Interviewer: The target is a bacterial LysR family transcriptional regulator, possibly just one domain of it: MELRHLKYFVTVAEELSFSRAAVRLDISQPTLSRQIKNLEDELNVVLFLRQSDGLILTEGGKFFLEQSKRYFTSQSCRRANPQGSLH

The starting design is a nanobody of 125 residues: DVQLVESGGGSVQAGGSLRLSCAASGKTSIIQIMGWFRQAPGKEREGVAAGVVGESLTYYADSVKGRFTVSLDNAENTVYLQMNSLKPEDTALYYCAAARNVLGGILDPDDYLYWGQGTQVTVSS

Structure prediction before any mutation:
Amino acid sequence: MELRHLKYFVTVAEELSFSRAAVRLDISQPTLSRQIKNLEDELNVVLFLRQSDGLILTEGGKFFLEQSKRYFTSQSCRRANPQGSLH
Amino acid sequence: DVQLVESGGGSVQAGGSLRLSCAASGKTSIIQIMGWFRQAPGKEREGVAAGVVGESLTYYADSVKGRFTVSLDNAENTVYLQMNSLKPEDTALYYCAAARNVLGGILDPDDYLYWGQGTQVTVSS
């Protein structure tokens, strides 16, 4: 699972719209949808469902979103701690 | 492979009830979505009800909301459709279907990979 696919997932979850997320990510909507489907296949979990009144997260999607947010928060903390010594 | 077998169809008077069952066998671990579809003579196949395996999320066609209940038994790999307050317009061949995921709506048949042979439901006035 590539970090880019995690970013795609988080962006779709924030927008609750493939079309709006695709605009933010500067990729086509069909490409974004396919990448999310591939992620779901890799995880063996349905993350989103499309309904007549919009896109929703499943319970699996909500759980994966929480895990994804923790990963990005941990990554930011590591970047804020530059190297400790010069040699 | 996945095999789906429906049962529970039959004839009933308007206002009556029926319960459909669909047992899945084979490589069922890849199934994440199960649902019911129906096709009346001369009409297109339409989604009736569906649910996500292992979750409480269920979805219904507007025409059956409040009358039909879908439920999934993960331990038995079985999906049920409880049909109450049946109407003559509910008469159709009812299909069980399963998917790994869906690109369209959960009641859109195009993404469902596995299908049963169907069970007839007939509602007389």

How does it sit on the target?

Designer: All three CDR loops take part. With each chain numbered sequentially, CDR1 puts Ser29, Gln32 and Ile33 against a target loop carrying Asn44 and Val46. In CDR2, Glu55 and Leu57 lie on the target's Thr58, and Tyr59 rests on its Leu49 and Gln51. In CDR3, Arg100, Asn101 and Leu103 meet a target helix at Lys37 and Asp41, while Ile106 leans on the target's Leu49. These structures come from a model, and every effect on binding is predicted by scoring them, with nothing measured.

Interviewer: What happens with glycine 104 to arginine, in CDR3?

Designer: It scores level with the starting design, which remains the incumbent. The glycine only grazes the target's Arg50, and the arginine finds no lasting partner. The binder's Asn101 also loses its hydrogen bond to the target's Lys37.

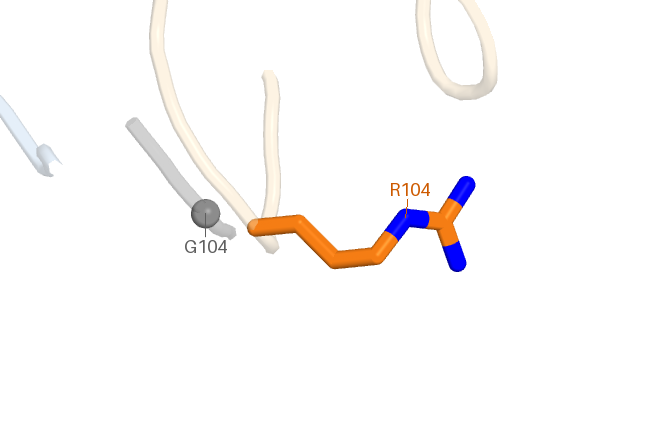
The swap of glycine 104 to arginine, old residue in gray and new in orange, with none of the target's residues, blue in these close-ups, near enough to draw. In every panel, a dashed line is a polar contact in that particular model; only those that persist from model to model count as bonds in the text.

Interviewer: And leucine 57 to alanine, in CDR2?

Designer: That variant scores above the incumbent and replaces it. The leucine lies against the target's Thr58, whereas the alanine just brushes its Glu59. Over in CDR3, Leu103 gains a backbone hydrogen bond to the target's Arg50. Perhaps the smaller side chain lets the binder settle differently.

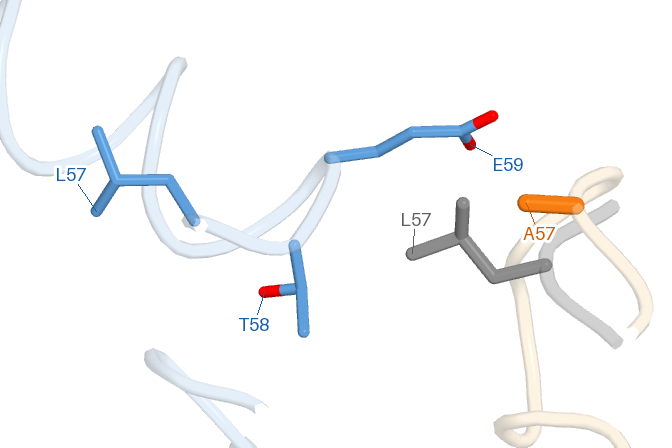
Leucine 57 to alanine on the binder, beside the target's own Leu57, Thr58 and Glu59.

Interviewer: With Ala57 in place, what does glycine 105 to leucine do?

Designer: It scores about the same, so the glycine stays. This CDR3 position goes from skimming the target's Arg50 to resting on both Arg50 and Gln51, and the binder's Val52 settles against the target's Leu49. The extra contact brings no predicted gain, possibly because those two polar residues offer leucine little hydrophobic surface.

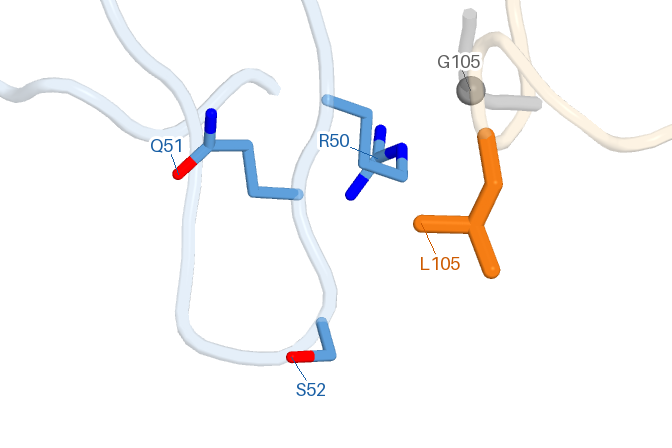
Glycine 105 to leucine, with the target's Arg50, Gln51 and Ser52.

Interviewer: How about glutamate 55 to lysine, in CDR2?

Designer: It scores far below the incumbent. The glutamate sits near the target's Glu59, so reversing its charge looks attractive. But it also lies against Thr58 and Glu59 and hydrogen-bonds to the backbone of the target's Glu59 and Gly60. With lysine, the model cannot place the binder reliably. Those two residues belong to a helix, and a carboxylate can accept bonds from exposed backbone NH groups as lysine cannot. I infer that this outweighs the nearby like charge.

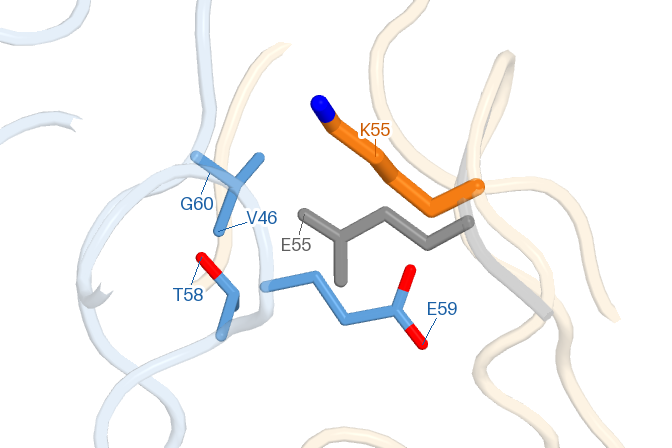
Glutamate 55 to lysine, laid onto the earlier design's pose, with the target's Val46, Thr58, Glu59 and Gly60.

Interviewer: What about asparagine 101 to arginine, in CDR3?

Designer: This one scores below the incumbent. The asparagine rests on the target's Lys37 and hydrogen-bonds to its Asp41. Arginine makes a salt bridge with Asp41, but brings positive charge close to Lys37. Elsewhere, the binder's Ala57 gains a backbone hydrogen bond to the target's Glu59, and Ser29 loses its bond to the target's Asn44. A neutral side chain may better suit a spot flanked by both charges.

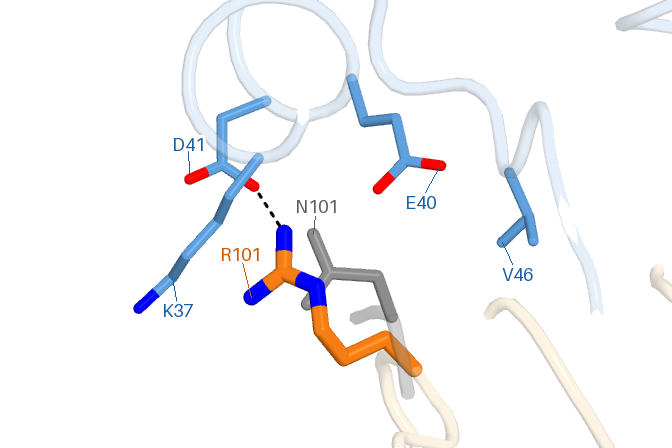
Asparagine 101 to arginine, with the target's Lys37, Glu40, Asp41 and Val46.

Interviewer: And asparagine 101 to tryptophan?

Designer: The variant scores far below the incumbent. The asparagine's contacts with the target's Lys37 and Asp41 give way to a complex with no dependable pose. Tryptophan is neutral, so charge cannot be the whole story. Both replacements are much larger, which suggests the site prefers something compact and polar.

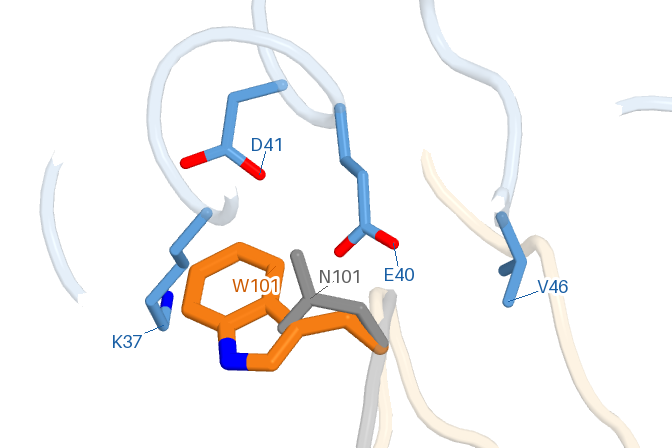
Asparagine 101 to tryptophan, overlaid on the earlier design's pose, with the target's Lys37, Glu40, Asp41 and Val46.

Interviewer: Where does tyrosine 59 to isoleucine land?

Designer: Below the incumbent. This CDR2 tyrosine covers Leu49 and Gln51 on a target strand, and with isoleucine the binder's placement becomes uncertain. A shorter, branched side chain probably cannot span both residues as the flat ring does.

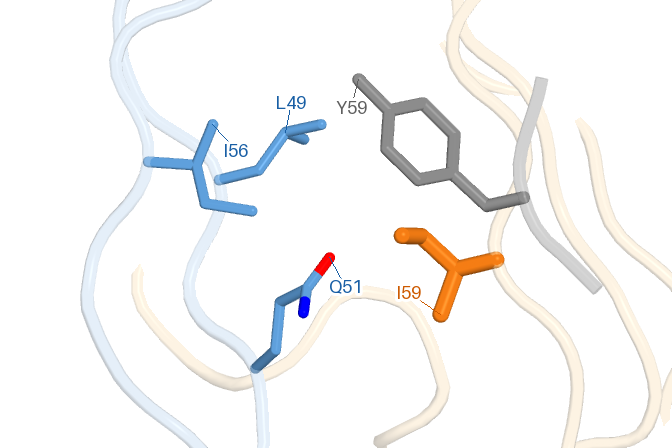
Tyrosine 59 to isoleucine, with the target's Leu49, Gln51 and Ile56.

Interviewer: In CDR1, what comes of glutamine 32 to threonine?

Designer: It scores below the incumbent. Glutamine both touches the target's Asn44 and hydrogen-bonds to it, while threonine keeps only the touch. Its hydroxyl likely falls short of where the longer amide reaches.

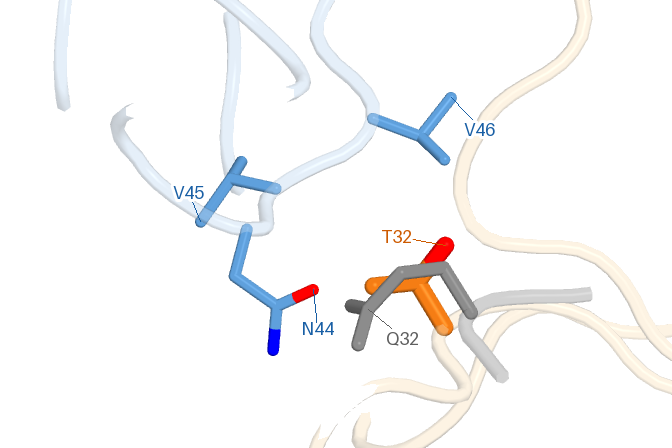
Glutamine 32 to threonine, with the target's Asn44, Val45 and Val46.

Interviewer: And valine 52 to serine, in CDR2?

Designer: That scores far below the incumbent. The valine makes only light contact with the target's Val46 and Leu49, yet serine leaves no trustworthy pose. A small polar group may be a poor neighbor for that hydrophobic pair, or the valine may support its own loop.

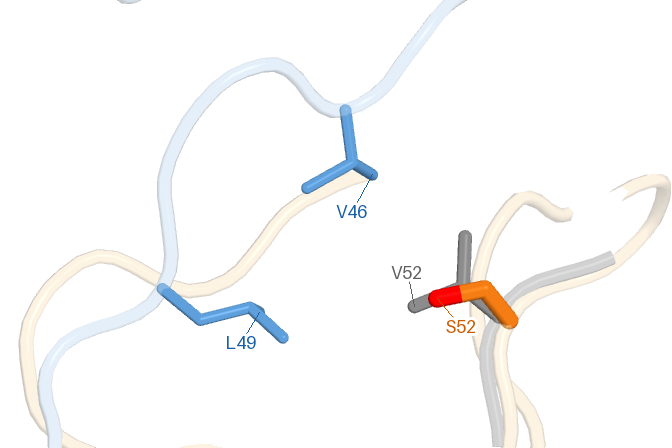
Valine 52 to serine, laid onto the earlier design's pose, with the target's Val46 and Leu49.

Interviewer: How does glycine 54 to aspartate fare, in the same loop?

Designer: Far below the incumbent. The glycine is just within reach of the target's Glu59, and with aspartate the model settles on no clear arrangement. Another acid could repel Glu59, or the loop could need a backbone shape that glycine permits. The contacts cannot decide between these.

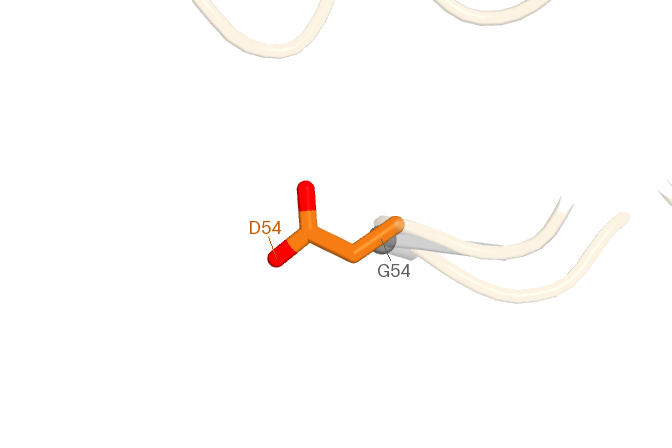
Glycine 54 to aspartate, with no target residue close enough to be drawn.

Interviewer: What about serine 56 to lysine, also in CDR2?

Designer: It scores on a par with the incumbent, so the serine stays. Serine hydrogen-bonds to the target's Glu59, while lysine hardly meets it and forms no salt bridge. That hydrogen bond seems dispensable, and an opposite charge nearby does not guarantee a pairing.

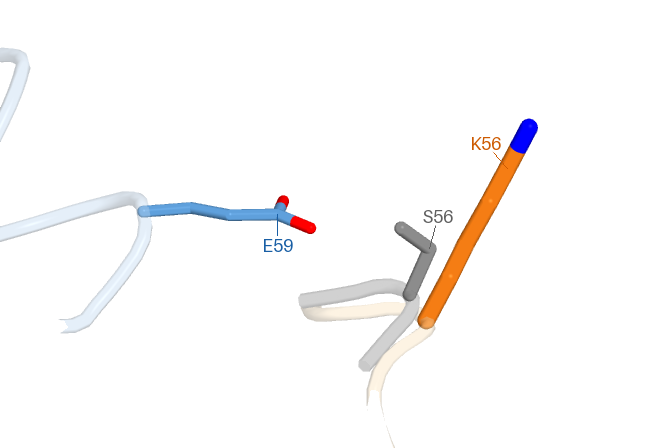
Serine 56 to lysine, with the target's Glu59.

Interviewer: In CDR3, what does valine 102 to glycine do?

Designer: It scores far above the incumbent and takes over, carrying Ala57 with it. The valine only grazes the target's Leu49, whereas the glycine forms a backbone-to-backbone hydrogen bond with Arg50 on the same strand. The binder's Asn101 also gains a hydrogen bond to the target's Glu40, Leu103 reaches its Phe18, and Val52 closes onto its Leu49. My inference is that, without the branched side chain, the loop can lie along the strand and seat its neighbors more deeply.

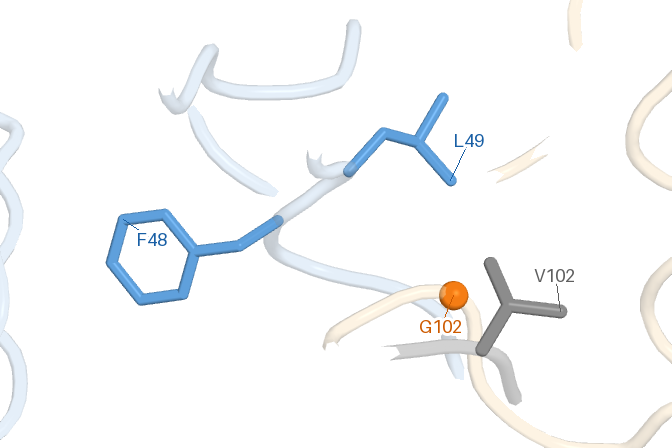
Valine 102 to glycine, with the target's Phe48 and Leu49.

Interviewer: On that design, what about glutamine 32 to lysine?

Designer: The variant scores far below the incumbent. Lysine keeps the glutamine's hydrogen bond to the target's Asn44 and its contact with Asn44 and Val46, so local contacts don't explain the drop. Elsewhere, the binder's Glu55, Ser56 and Ala57 gain hydrogen bonds to the target's Thr58 or Glu59, but Ser29 loses its bond to Asn44 and Arg100 lets go of the target's Asp41. The binder may be tilting toward CDR2 at a cost. With the threonine result, this suggests that both reach and a neutral amide matter here.

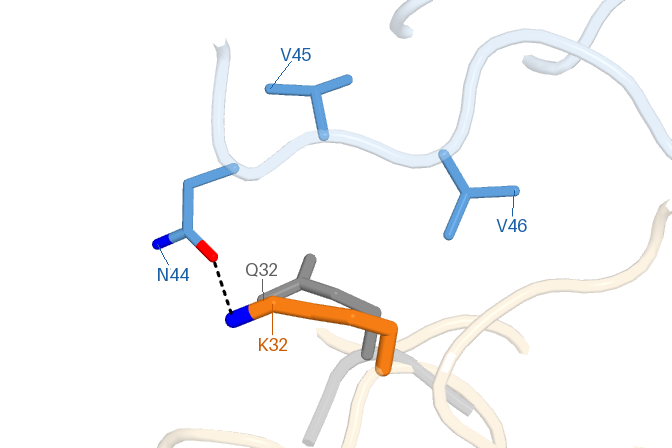
Glutamine 32 to lysine, with the target's Asn44, Val45 and Val46.

Interviewer: And serine 56 to threonine?

Designer: It scores essentially the same and is not kept. Threonine preserves the hydrogen bond to the target's Glu59 and adds some packing against it. As with lysine, the position appears tolerant, with little to gain.

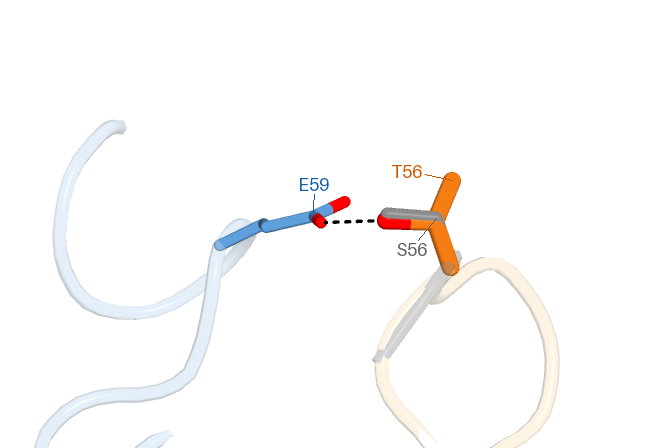
Serine 56 to threonine, with the target's Glu59.

Interviewer: How does glycine 104 to arginine do on the current design?

Designer: This time it scores above the incumbent and is carried forward. Glycine and arginine alike only brush the target's Arg50, so the contacts offer no explanation. The same swap made no difference before Ala57 and Gly102 were present, so its value may depend on how the loop is seated.

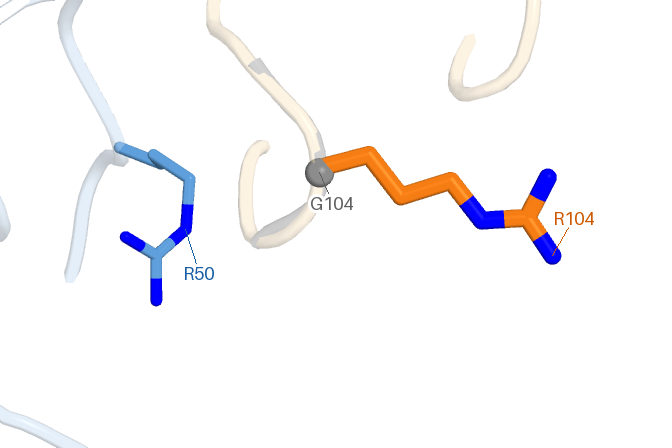
Glycine 104 to arginine, with the target's Arg50.

Interviewer: What about serine 29 to arginine, in CDR1?

Designer: It scores level with the incumbent, and the serine remains. Both make the same backbone hydrogen bond to the target's Asn44, which probably explains why the side chain matters so little.

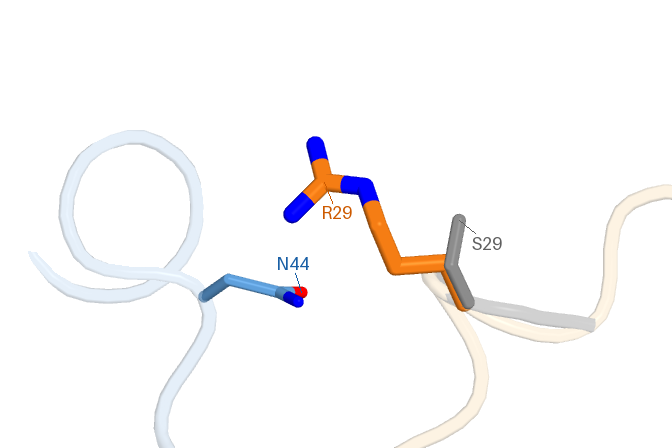
Serine 29 to arginine, with the target's Asn44.

Interviewer: And alanine 57 to tyrosine?

Designer: The two score about alike, so the alanine stays. Here alanine has no persistent target contact, while tyrosine lies against the target's Leu49 and Ile56 and hydrogen-bonds to its Gln51. The binder's Tyr59 gains hydrogen bonds to the target's Ser52 but leaves Leu49, and the binder's Val52 comes off the target's Val46. The gains and losses seem to cancel, so bulk as such is tolerated here.

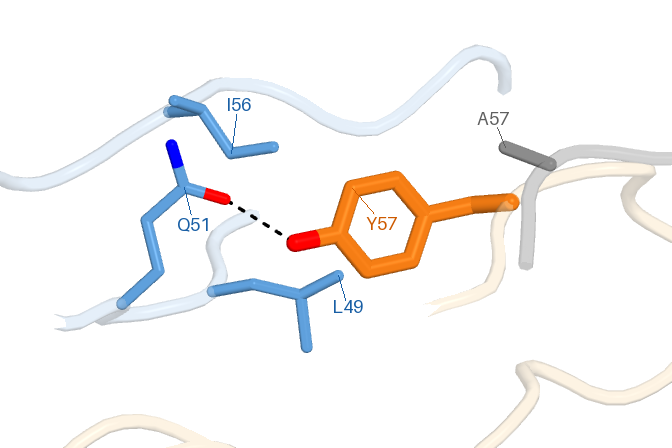
Alanine 57 to tyrosine, with the target's Leu49, Gln51 and Ile56.

Interviewer: Which design comes out best overall?

Designer: The one combining leucine 57 to alanine, valine 102 to glycine and glycine 104 to arginine. It scores far above the start, with a confidently modelled interface. Its sequence is: DVQLVESGGGSVQAGGSLRLSCAASGKTSIIQIMGWFRQAPGKEREGVAAGVVGESATYYADSVKGRFTVSLDNAENTVYLQMNSLKPEDTALYYCAAARNGLRGILDPDDYLYWGQGTQVTVSS

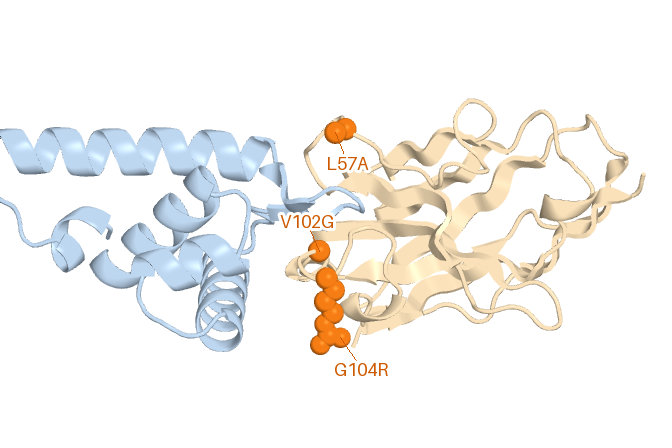
The whole final complex, target in pale blue and binder in pale orange, with side chains that differ from the start as orange spheres.

Interviewer: So what does this target want from a binder?

Designer: The predictions favor a CDR3 that lies along the target's strand, with Gly102, Leu103 and Ile106 all hydrogen-bonding through their backbones to its Arg50. Leu103 supplies a hydrophobic side chain against the target's Phe18, Ile36, Lys37 and Phe48. Arg100 forms a salt bridge with the target's Asp41, and the compact, polar Asn101 bonds to its Glu40 and Asp41.

Around that core, they favor the binder's Val52 and the ring of Tyr59 over the target's hydrophobic Val46 and Leu49 patch, a carboxylate at binder position 55 for the backbone of the target's Glu59 and Gly60, and glutamine at 32 for its Asn44. Alanine at 57 and arginine at 104 help in context, while binder positions 29, 56 and 105 tolerate the swaps tried.

They argue against bulk at binder position 101, valine at 102, serine at 52, aspartate at 54, isoleucine at 59, threonine at 32, and lysine at 32 or 55. Extra contacts or a tempting charge pair are not enough to improve predicted binding, and appear least useful when they disturb contacts already in place.